Client: How does a small helical binder grip a surface where exposed aromatic and aliphatic side chains sit among charged ones? My target is the ImmA/IrrE family metallo-endopeptidase from Clostridium jeddahense.

Target: MVELNSLYDDMRTQQVSLYTYDVGEETSVTIELNNRYAIFLDPFRVGSIPEMKRILAHELGHCATGCTHKVSSPLDLIEKHEYKANRWAIERYIPFEELHSAIRHGYTERWQLAEYFDLPESFIQKALNFYFSARQRKMA

Starting binder: SNPEPVGAFFELVGNALELARREGDEEFARELVRLSRDFLERSRDRIREYERRYGRDPRLRGALERLLRAKERVERLLAQ

Structure prediction before any mutation:
Amino acid sequence: MVELNSLYDDMRTQQVSLYTYDVGEETSVTIELNNRYAIFLDPFRVGSIPEMKRILAHELGHCATGCTHKVSSPLDLIEKHEYKANRWAIERYIPFEELHSAIRHGYTERWQLAEYFDLPESFIQKALNFYFSARQRKMA
Amino acid sequence: SNPEPVGAFFELVGNALELARREGDEEFARELVRLSRDFLERSRDRIREYERRYGRDPRLRGALERLLRAKERVERLLAQ
């Protein structure tokens, strides 16, 4: 299970500042400020604790990969940055060895894995697609 | 609108502040004090709205009570 304390500890390790702020209609945003990253989160816009964990993991992915967006960024660059951020978050918080072990111990459905990790089913699906997609089959 | 994530956020910063003080990490403790004070100030009216809307909702009352206890704990930690 992913814990909020572990997510915050990773922010500390990466020297990422956390702020709470009403960022308009967004739930969160990551910006670069003075060669450091800052995550802005509005906990009141978050629907569940698993979703808050996913949001922080994703924003940490932007910090860890250095992939933040400008307002004018092209759509295809935004998609590449989102992919990189999600890949980092998956590898960090849904590691392959832990995912594989959970499946072997009977957590075979997305909802079961979501409960195991305390993360949304949609994010579990992204992890399954990342590790077991057609493009990954050639690596075995 | 769900009190659970807000309550979890208060628990997070309270736990982290206690840890930072126990370890003597003054820079980390200072950052957590700033974060906690900013969040308390910005959340005051929104939490009062939660109290009005969910105070008598059996589905969400437990989550609201947990939120208020976690908030009160953070307030006590800041007063130390």
């Amino acid at each position: 299970m992913v814990e909020l304390n572990s997510l915050y500890d990773d922010m500390r390790t990466q020297q990422v500042s956390l702020y709470t702020y009403d960022v308009g209609e967004e739930t969160s945003v990551t910006i670069e400020l003075n060669n450091r990253y800052a995550i802005f989160l509005d906990p009141f816009r978050v629907g569940s604790i698993p979703e808050m964990k996913r949001i922080l993991a994703h924003e940490l992915g932007h910090c860890a990969t250095g992939c933040t967006h400008k307002v004018s960024s092209p759509l295809d660059l935004i998609e590449k940055h989102e992919y990189k951020a999600n890949r980092w978050a998956i590898e960090r918080y849904i590691p392959f060895e832990e995912l594989h072990s959970a499946i072997r111990h009977g957590y075979t459905e997305r909802w079961q894995l979501a409960e195991y990790f305390d993360l949304p089913e949609s994010f579990i699906q992204k992890a399954l697609n990342f590790y077991f997609s057609a493009r990954q089959r050639k690596m075995a | 609108s769900n009190p659970e994530p807000v309550g979890a956020f208060f628990e997070l910063v309270g736990n982290a502040l206690e840890l930072a003080r126990r370890e003597g990490d003054e820079e980390f403790a200072r950052e957590l004090v700033r974060l906690s004070r900013d969040f308390l100030e910005r959340s005051r009216d929104r939490i009062r709205e939660y109290e009005r809307r969910y105070g008598r909702d059996p589905r969400l009352r437990g989550a609201l009570e947990r939120l208020l206890r976690a908030k009160e704990r953070v307030e006590r930690l800041l007063a130390q």

Consultant: It has to cover the greasy groups without stranding the charges. The binder's first two helices lie across a patch that includes target Y8, L18, P43, F44 and I49, bordered by D9, R12 and D42. All structures and binding effects here are computed by a predictive model, not measured.

Client: How is the thermodynamic favourability of binding affected by A8G+L35G?

Consultant: It is predicted to fall sharply. In the first helix, A8 rests against target I49; in the second, L35 covers target L18 and Y19. The glycines only graze the target, and probably loosen both helices too.

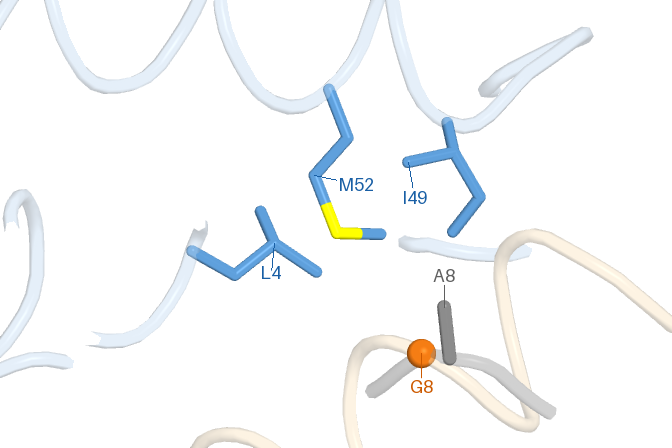
A8G beside target L4, I49 and M52, with the old side chain gray, the new orange and the target blue. Only one of the repeated predictions is pictured each time, with dashes for its possible hydrogen bonds; some don't hold up in repeat predictions, and the text doesn't count them.

Client: Suppose L32W+F39Q were present. Would this be a poorer binder?

Consultant: Yes, predictably by the model's account a poorer one. Tryptophan keeps leucine's contact with target Y8. Glutamine hydrogen-bonds to the target's L18 backbone but gives up phenylalanine's contacts with P43 and F44, plausibly a bad trade on a nonpolar surface.

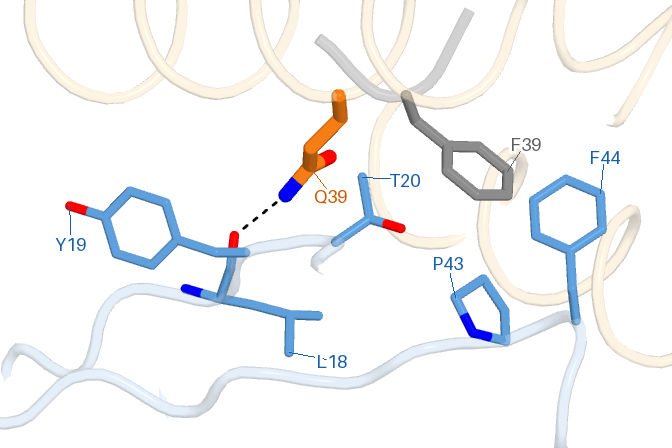
F39Q with target L18, Y19, T20, P43 and F44.

Client: What happens to binding in the L19K+R66A variant?

Consultant: It likely goes up, and this becomes the baseline. L19 has no lasting target contact, whereas lysine reaches from the first helix to form a salt bridge with target D9. That is the probable cause, although R66A, off the interface in the third helix, could contribute.

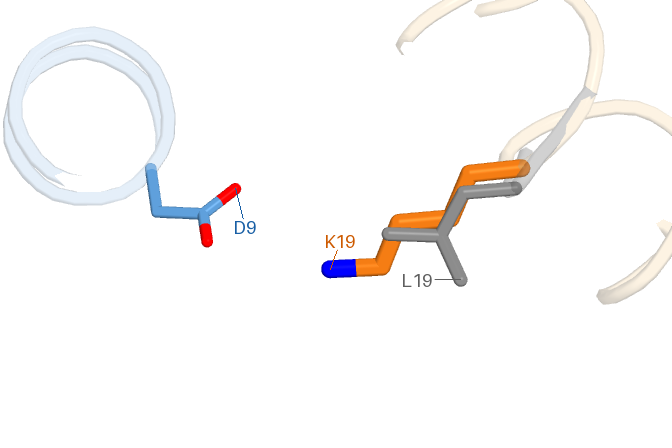
L19K with target D9.

Client: Would E4M+L12G+A16D compromise the binder's hold?

Consultant: Yes, likely severely. Methionine touches target I49 as glutamate does, but glycine removes the leucine that fits against target L4, N5 and Y8. Aspartate stays beside target Y8 while bringing negative charge near D9. Lost packing and repulsion may both matter.

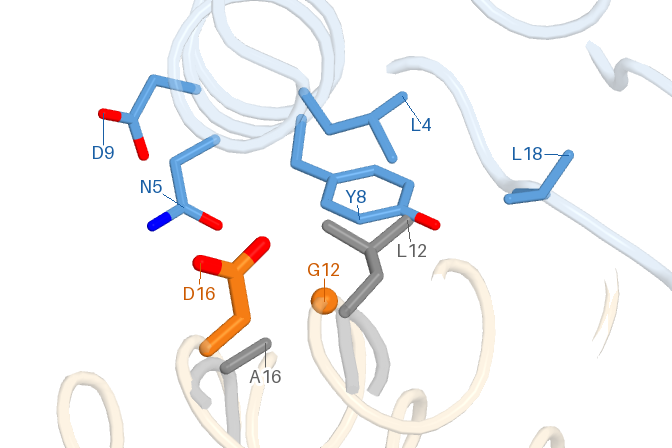
L12G and A16D with target L4, N5, Y8, D9 and L18.

Client: How does E4V+D38E affect the favourability of binding?

Consultant: The prediction is a steep drop, which the contacts do not explain. Valine still meets target I49, and position 38, in the second helix, goes from no stable contact to brushing target Y19.

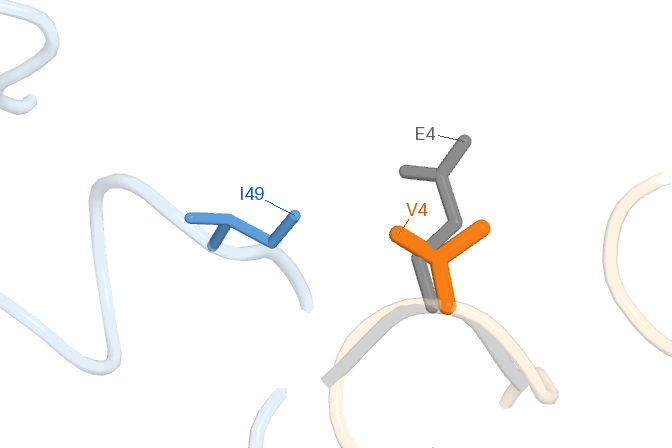
E4V with target I49.

Client: Suppose the binder carried N2S+F9K. Would it bind less well?

Consultant: Yes, much less well in the prediction, which cannot place it reliably. In the baseline, N2 hydrogen-bonds to the target's G47 backbone, and F9 nestles among target L18, T20, L41 and P43. Burying a lysine's charge there would probably be costly.

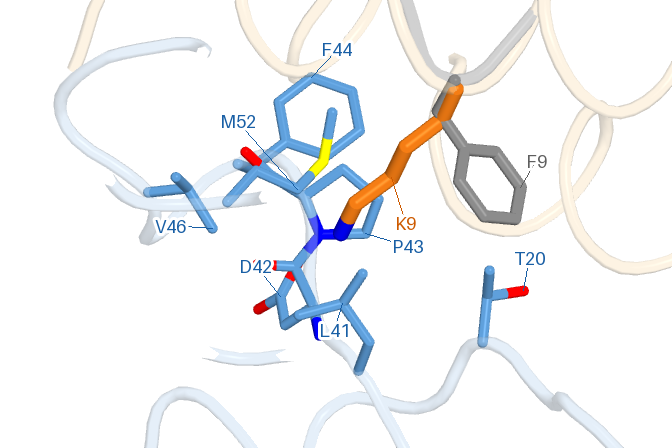
F9K laid onto the earlier design's pose, with target T20, L41, D42, P43, F44, V46 and M52.

Client: What happens to binding with D38V+F39H+Y50F?

Consultant: It likely goes down. Position 38 stays out of contact, and F50 meets target F44 as tyrosine does. Histidine at 39 gains a hydrogen bond to target T20 but, like glutamine, loses F44, suggesting that this position prefers a nonpolar ring.

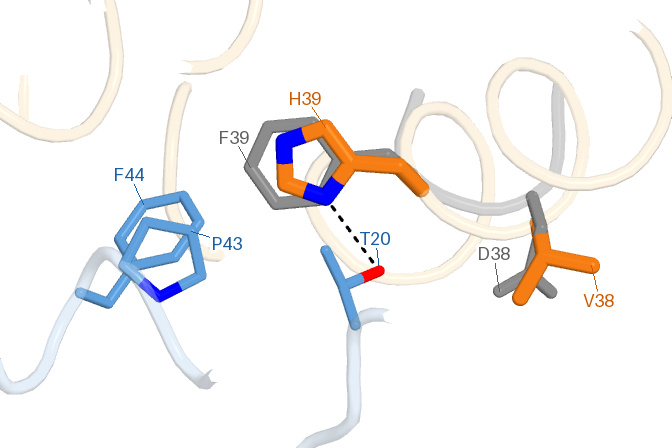
F39H and D38V with target T20, P43 and F44.

Client: Would E4I+R42F weaken the grip?

Consultant: Yes, it probably would. Isoleucine keeps the contact with target I49. Phenylalanine extends arginine's contact with target Y21 to D22, D42 and F44, while binder V6 loses target P43. A ring beside two carboxylates may be unwelcome, but this is also another setback involving E4.

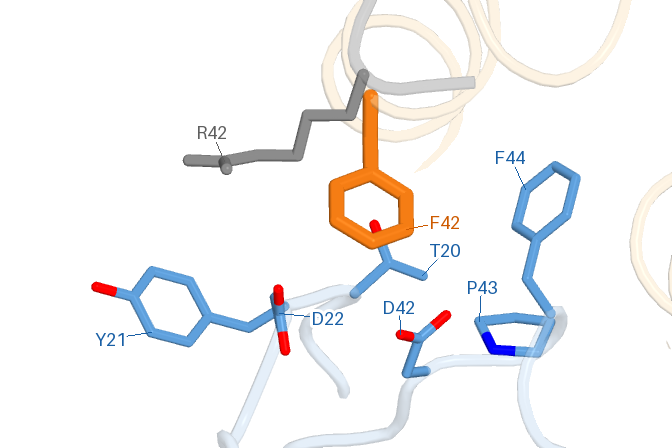
R42F with target T20, Y21, D22, D42, P43 and F44.

Client: How is the favourability of binding affected by P5W+R46D+Y50F?

Consultant: It is predicted to plunge, leaving no dependable bound arrangement. P5 sits against target V46 and S48, where tryptophan may not fit. Binder R46 touches target F44 and pairs with D42, so aspartate would presumably turn attraction into repulsion. Y50F, also beside F44, is chemically milder.

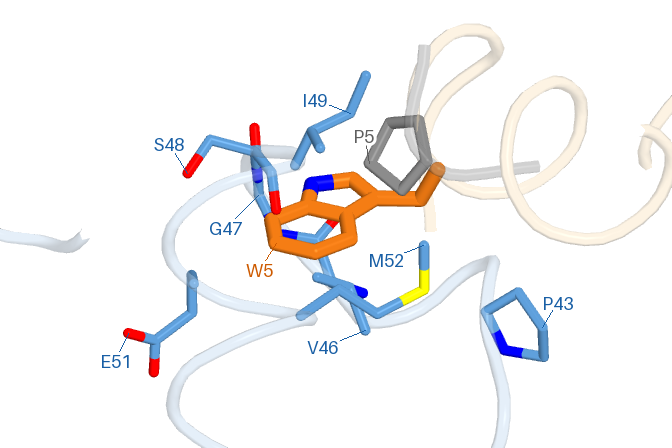
P5W laid onto the earlier design's pose, with target P43, V46, G47, S48, I49, E51 and M52.

Client: Suppose P5G+V6A+R46M were present. Would that make a poorer binder?

Consultant: Yes, a far poorer one is expected, and it shifts on the target. Glycine trades proline's packing for a backbone hydrogen bond with target V46. Alanine loses target P43, and methionine keeps target F44 but cannot form the salt bridge to D42. Binder F9 also leaves target L18.

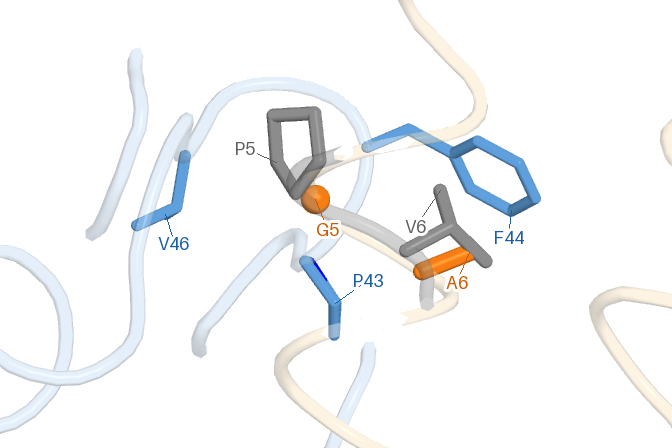
P5G and V6A with target P43, F44 and V46, the old binder laid onto the new pose.

Client: What happens to binding in the L12M+R42T variant?

Consultant: It likely rises, and both mutations join the baseline. Methionine keeps leucine's contacts with target L4, N5 and Y8, and its backbone hydrogen-bonds to N5. Threonine gives up target Y21 and just brushes T20. Binder N15 and R34 gain hydrogen bonds to target N5 and the L18 backbone respectively, so the helices may settle better.

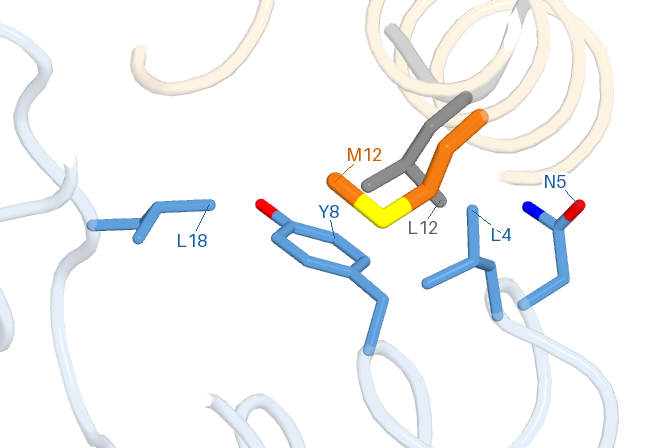
L12M with target L4, N5, Y8 and L18.

Client: Would F28L+E31D+L32A compromise the hold?

Consultant: Unlikely; it would probably tighten, making this the baseline. Leucine at 28 touches target Y8 as well as R12, which phenylalanine already contacts. D31, unlike the glutamate, hydrogen-bonds to target Y8, as does the A32 backbone in place of leucine's packing. Smaller side chains may let the second helix close in, since binder D38 and T42 now hydrogen-bond to target Y21 and T20.

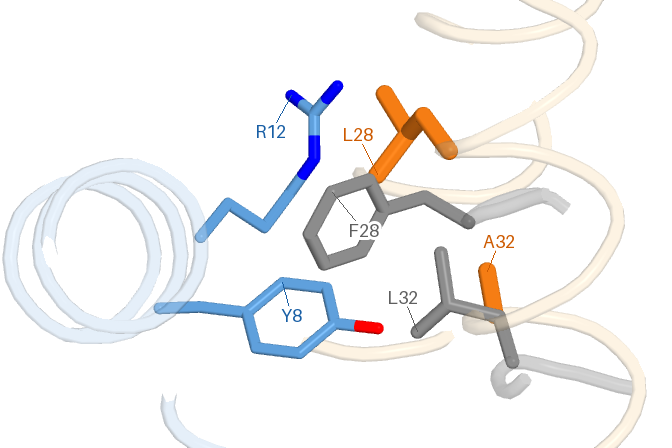
F28L and L32A with target Y8 and R12.

Client: How does Y50H+G55R affect the favourability of binding?

Consultant: It is essentially unaffected in the model, so the baseline stands. Histidine lies against target F44 as tyrosine does, and loop position 55 stays off the interface.

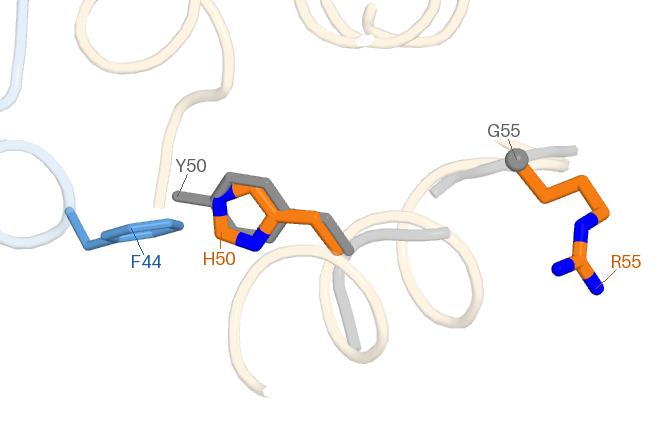
Y50H and G55R with target F44.

Client: Suppose D38E+Y50F were present. Would the binder be poorer?

Consultant: No, it is predicted to be about as good, and neither mutation is kept. Glutamate extends aspartate's contact with target Y21 to Y19 and T20, adding hydrogen bonds without evident benefit. Phenylalanine preserves the contact with target F44, so the tyrosine hydroxyl looks dispensable.

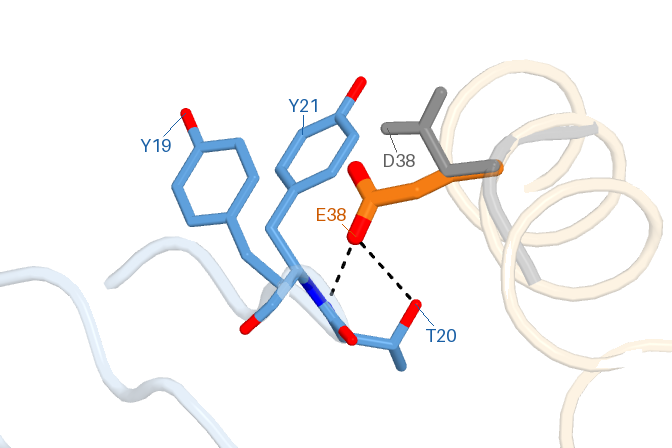
D38E with target Y19, T20 and Y21.

Client: What happens to binding with P5F+L28S?

Consultant: It likely falls a long way. Phenylalanine touches more of the target's V46 to M52 stretch than proline, but binder N2, E4 and V6 lose their contacts with target G47, I49 and P43, as though wedged away. Serine hydrogen-bonds to target R12 but lacks leucine's contact with Y8.

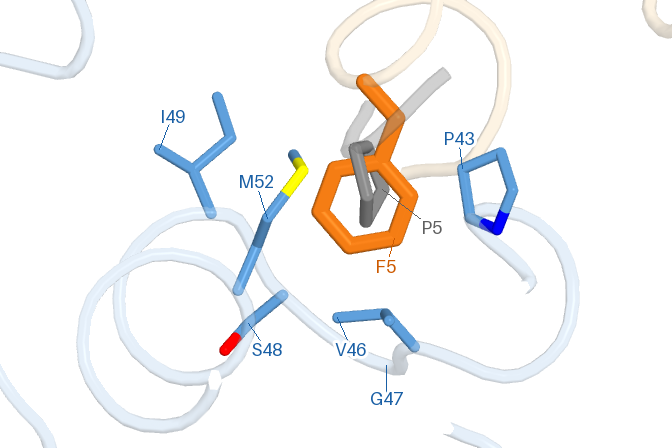
P5F with target P43, V46, G47, S48, I49 and M52.

Client: Would M12L+D31E loosen the hold?

Consultant: Unlikely; it probably stays the same, and the baseline is retained. Leucine reproduces methionine's contacts, including the backbone bond to target N5, so either seems suitable. Glutamate only skims target Y8, and the hydrogen bonds from binder positions 31 and 32 disappear, suggesting that they are not essential.

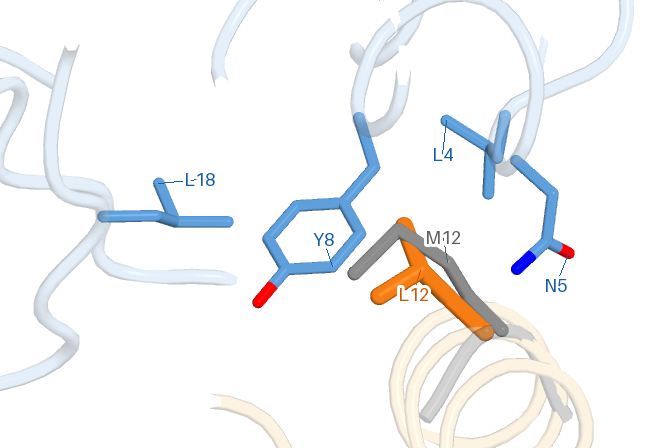
M12L with target L4, N5, Y8 and L18.

Client: Which design comes out best overall?

Consultant: The one carrying L12M+L19K+F28L+E31D+L32A+R42T+R66A. Its interface is modelled with confidence, and it is predicted to bind far better than the starting binder.

Final binder: SNPEPVGAFFEMVGNALEKARREGDEELARDAVRLSRDFLETSRDRIREYERRYGRDPRLRGALEALLRAKERVERLLAQ

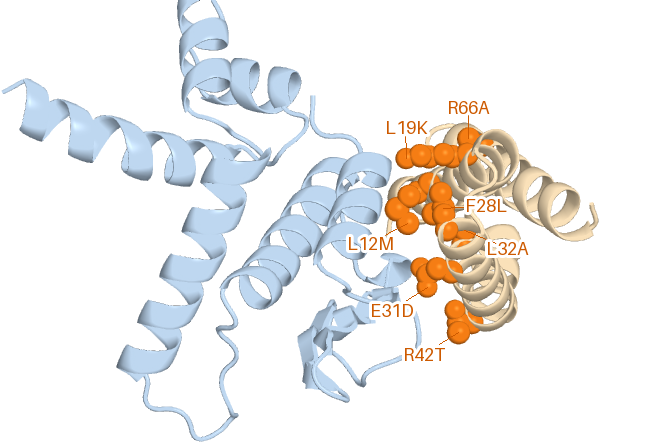
The final complex, target pale blue and binder pale orange, with side chains that differ from the start as orange spheres.

Client: So what does this target want?

Consultant: Mutations come in groups here, so individual roles are inferred. The predictions favour a nonpolar core on the binder: F9 against target L18, L41 and P43, F39 against P43 and F44, L35 against L18, and leucine or methionine at 12 against L4 and Y8. Compact P5, V6 and A8 suit the surface from target P43 to M52, and E4 is best left alone, though the reason is unclear.

At the rim, they favour K19 opposite target D9, R46 opposite target D42, and T42 beside target T20. Around target Y8 they prefer leucine at 28, an acid at 31 and alanine at 32. Position 50 accepts several kinds of ring.

They argue against glycine at packing positions, bulk at 5, polar replacements at 9 or 39, and acids facing target D9 or D42. Extra contacts alone do not promise tighter predicted binding.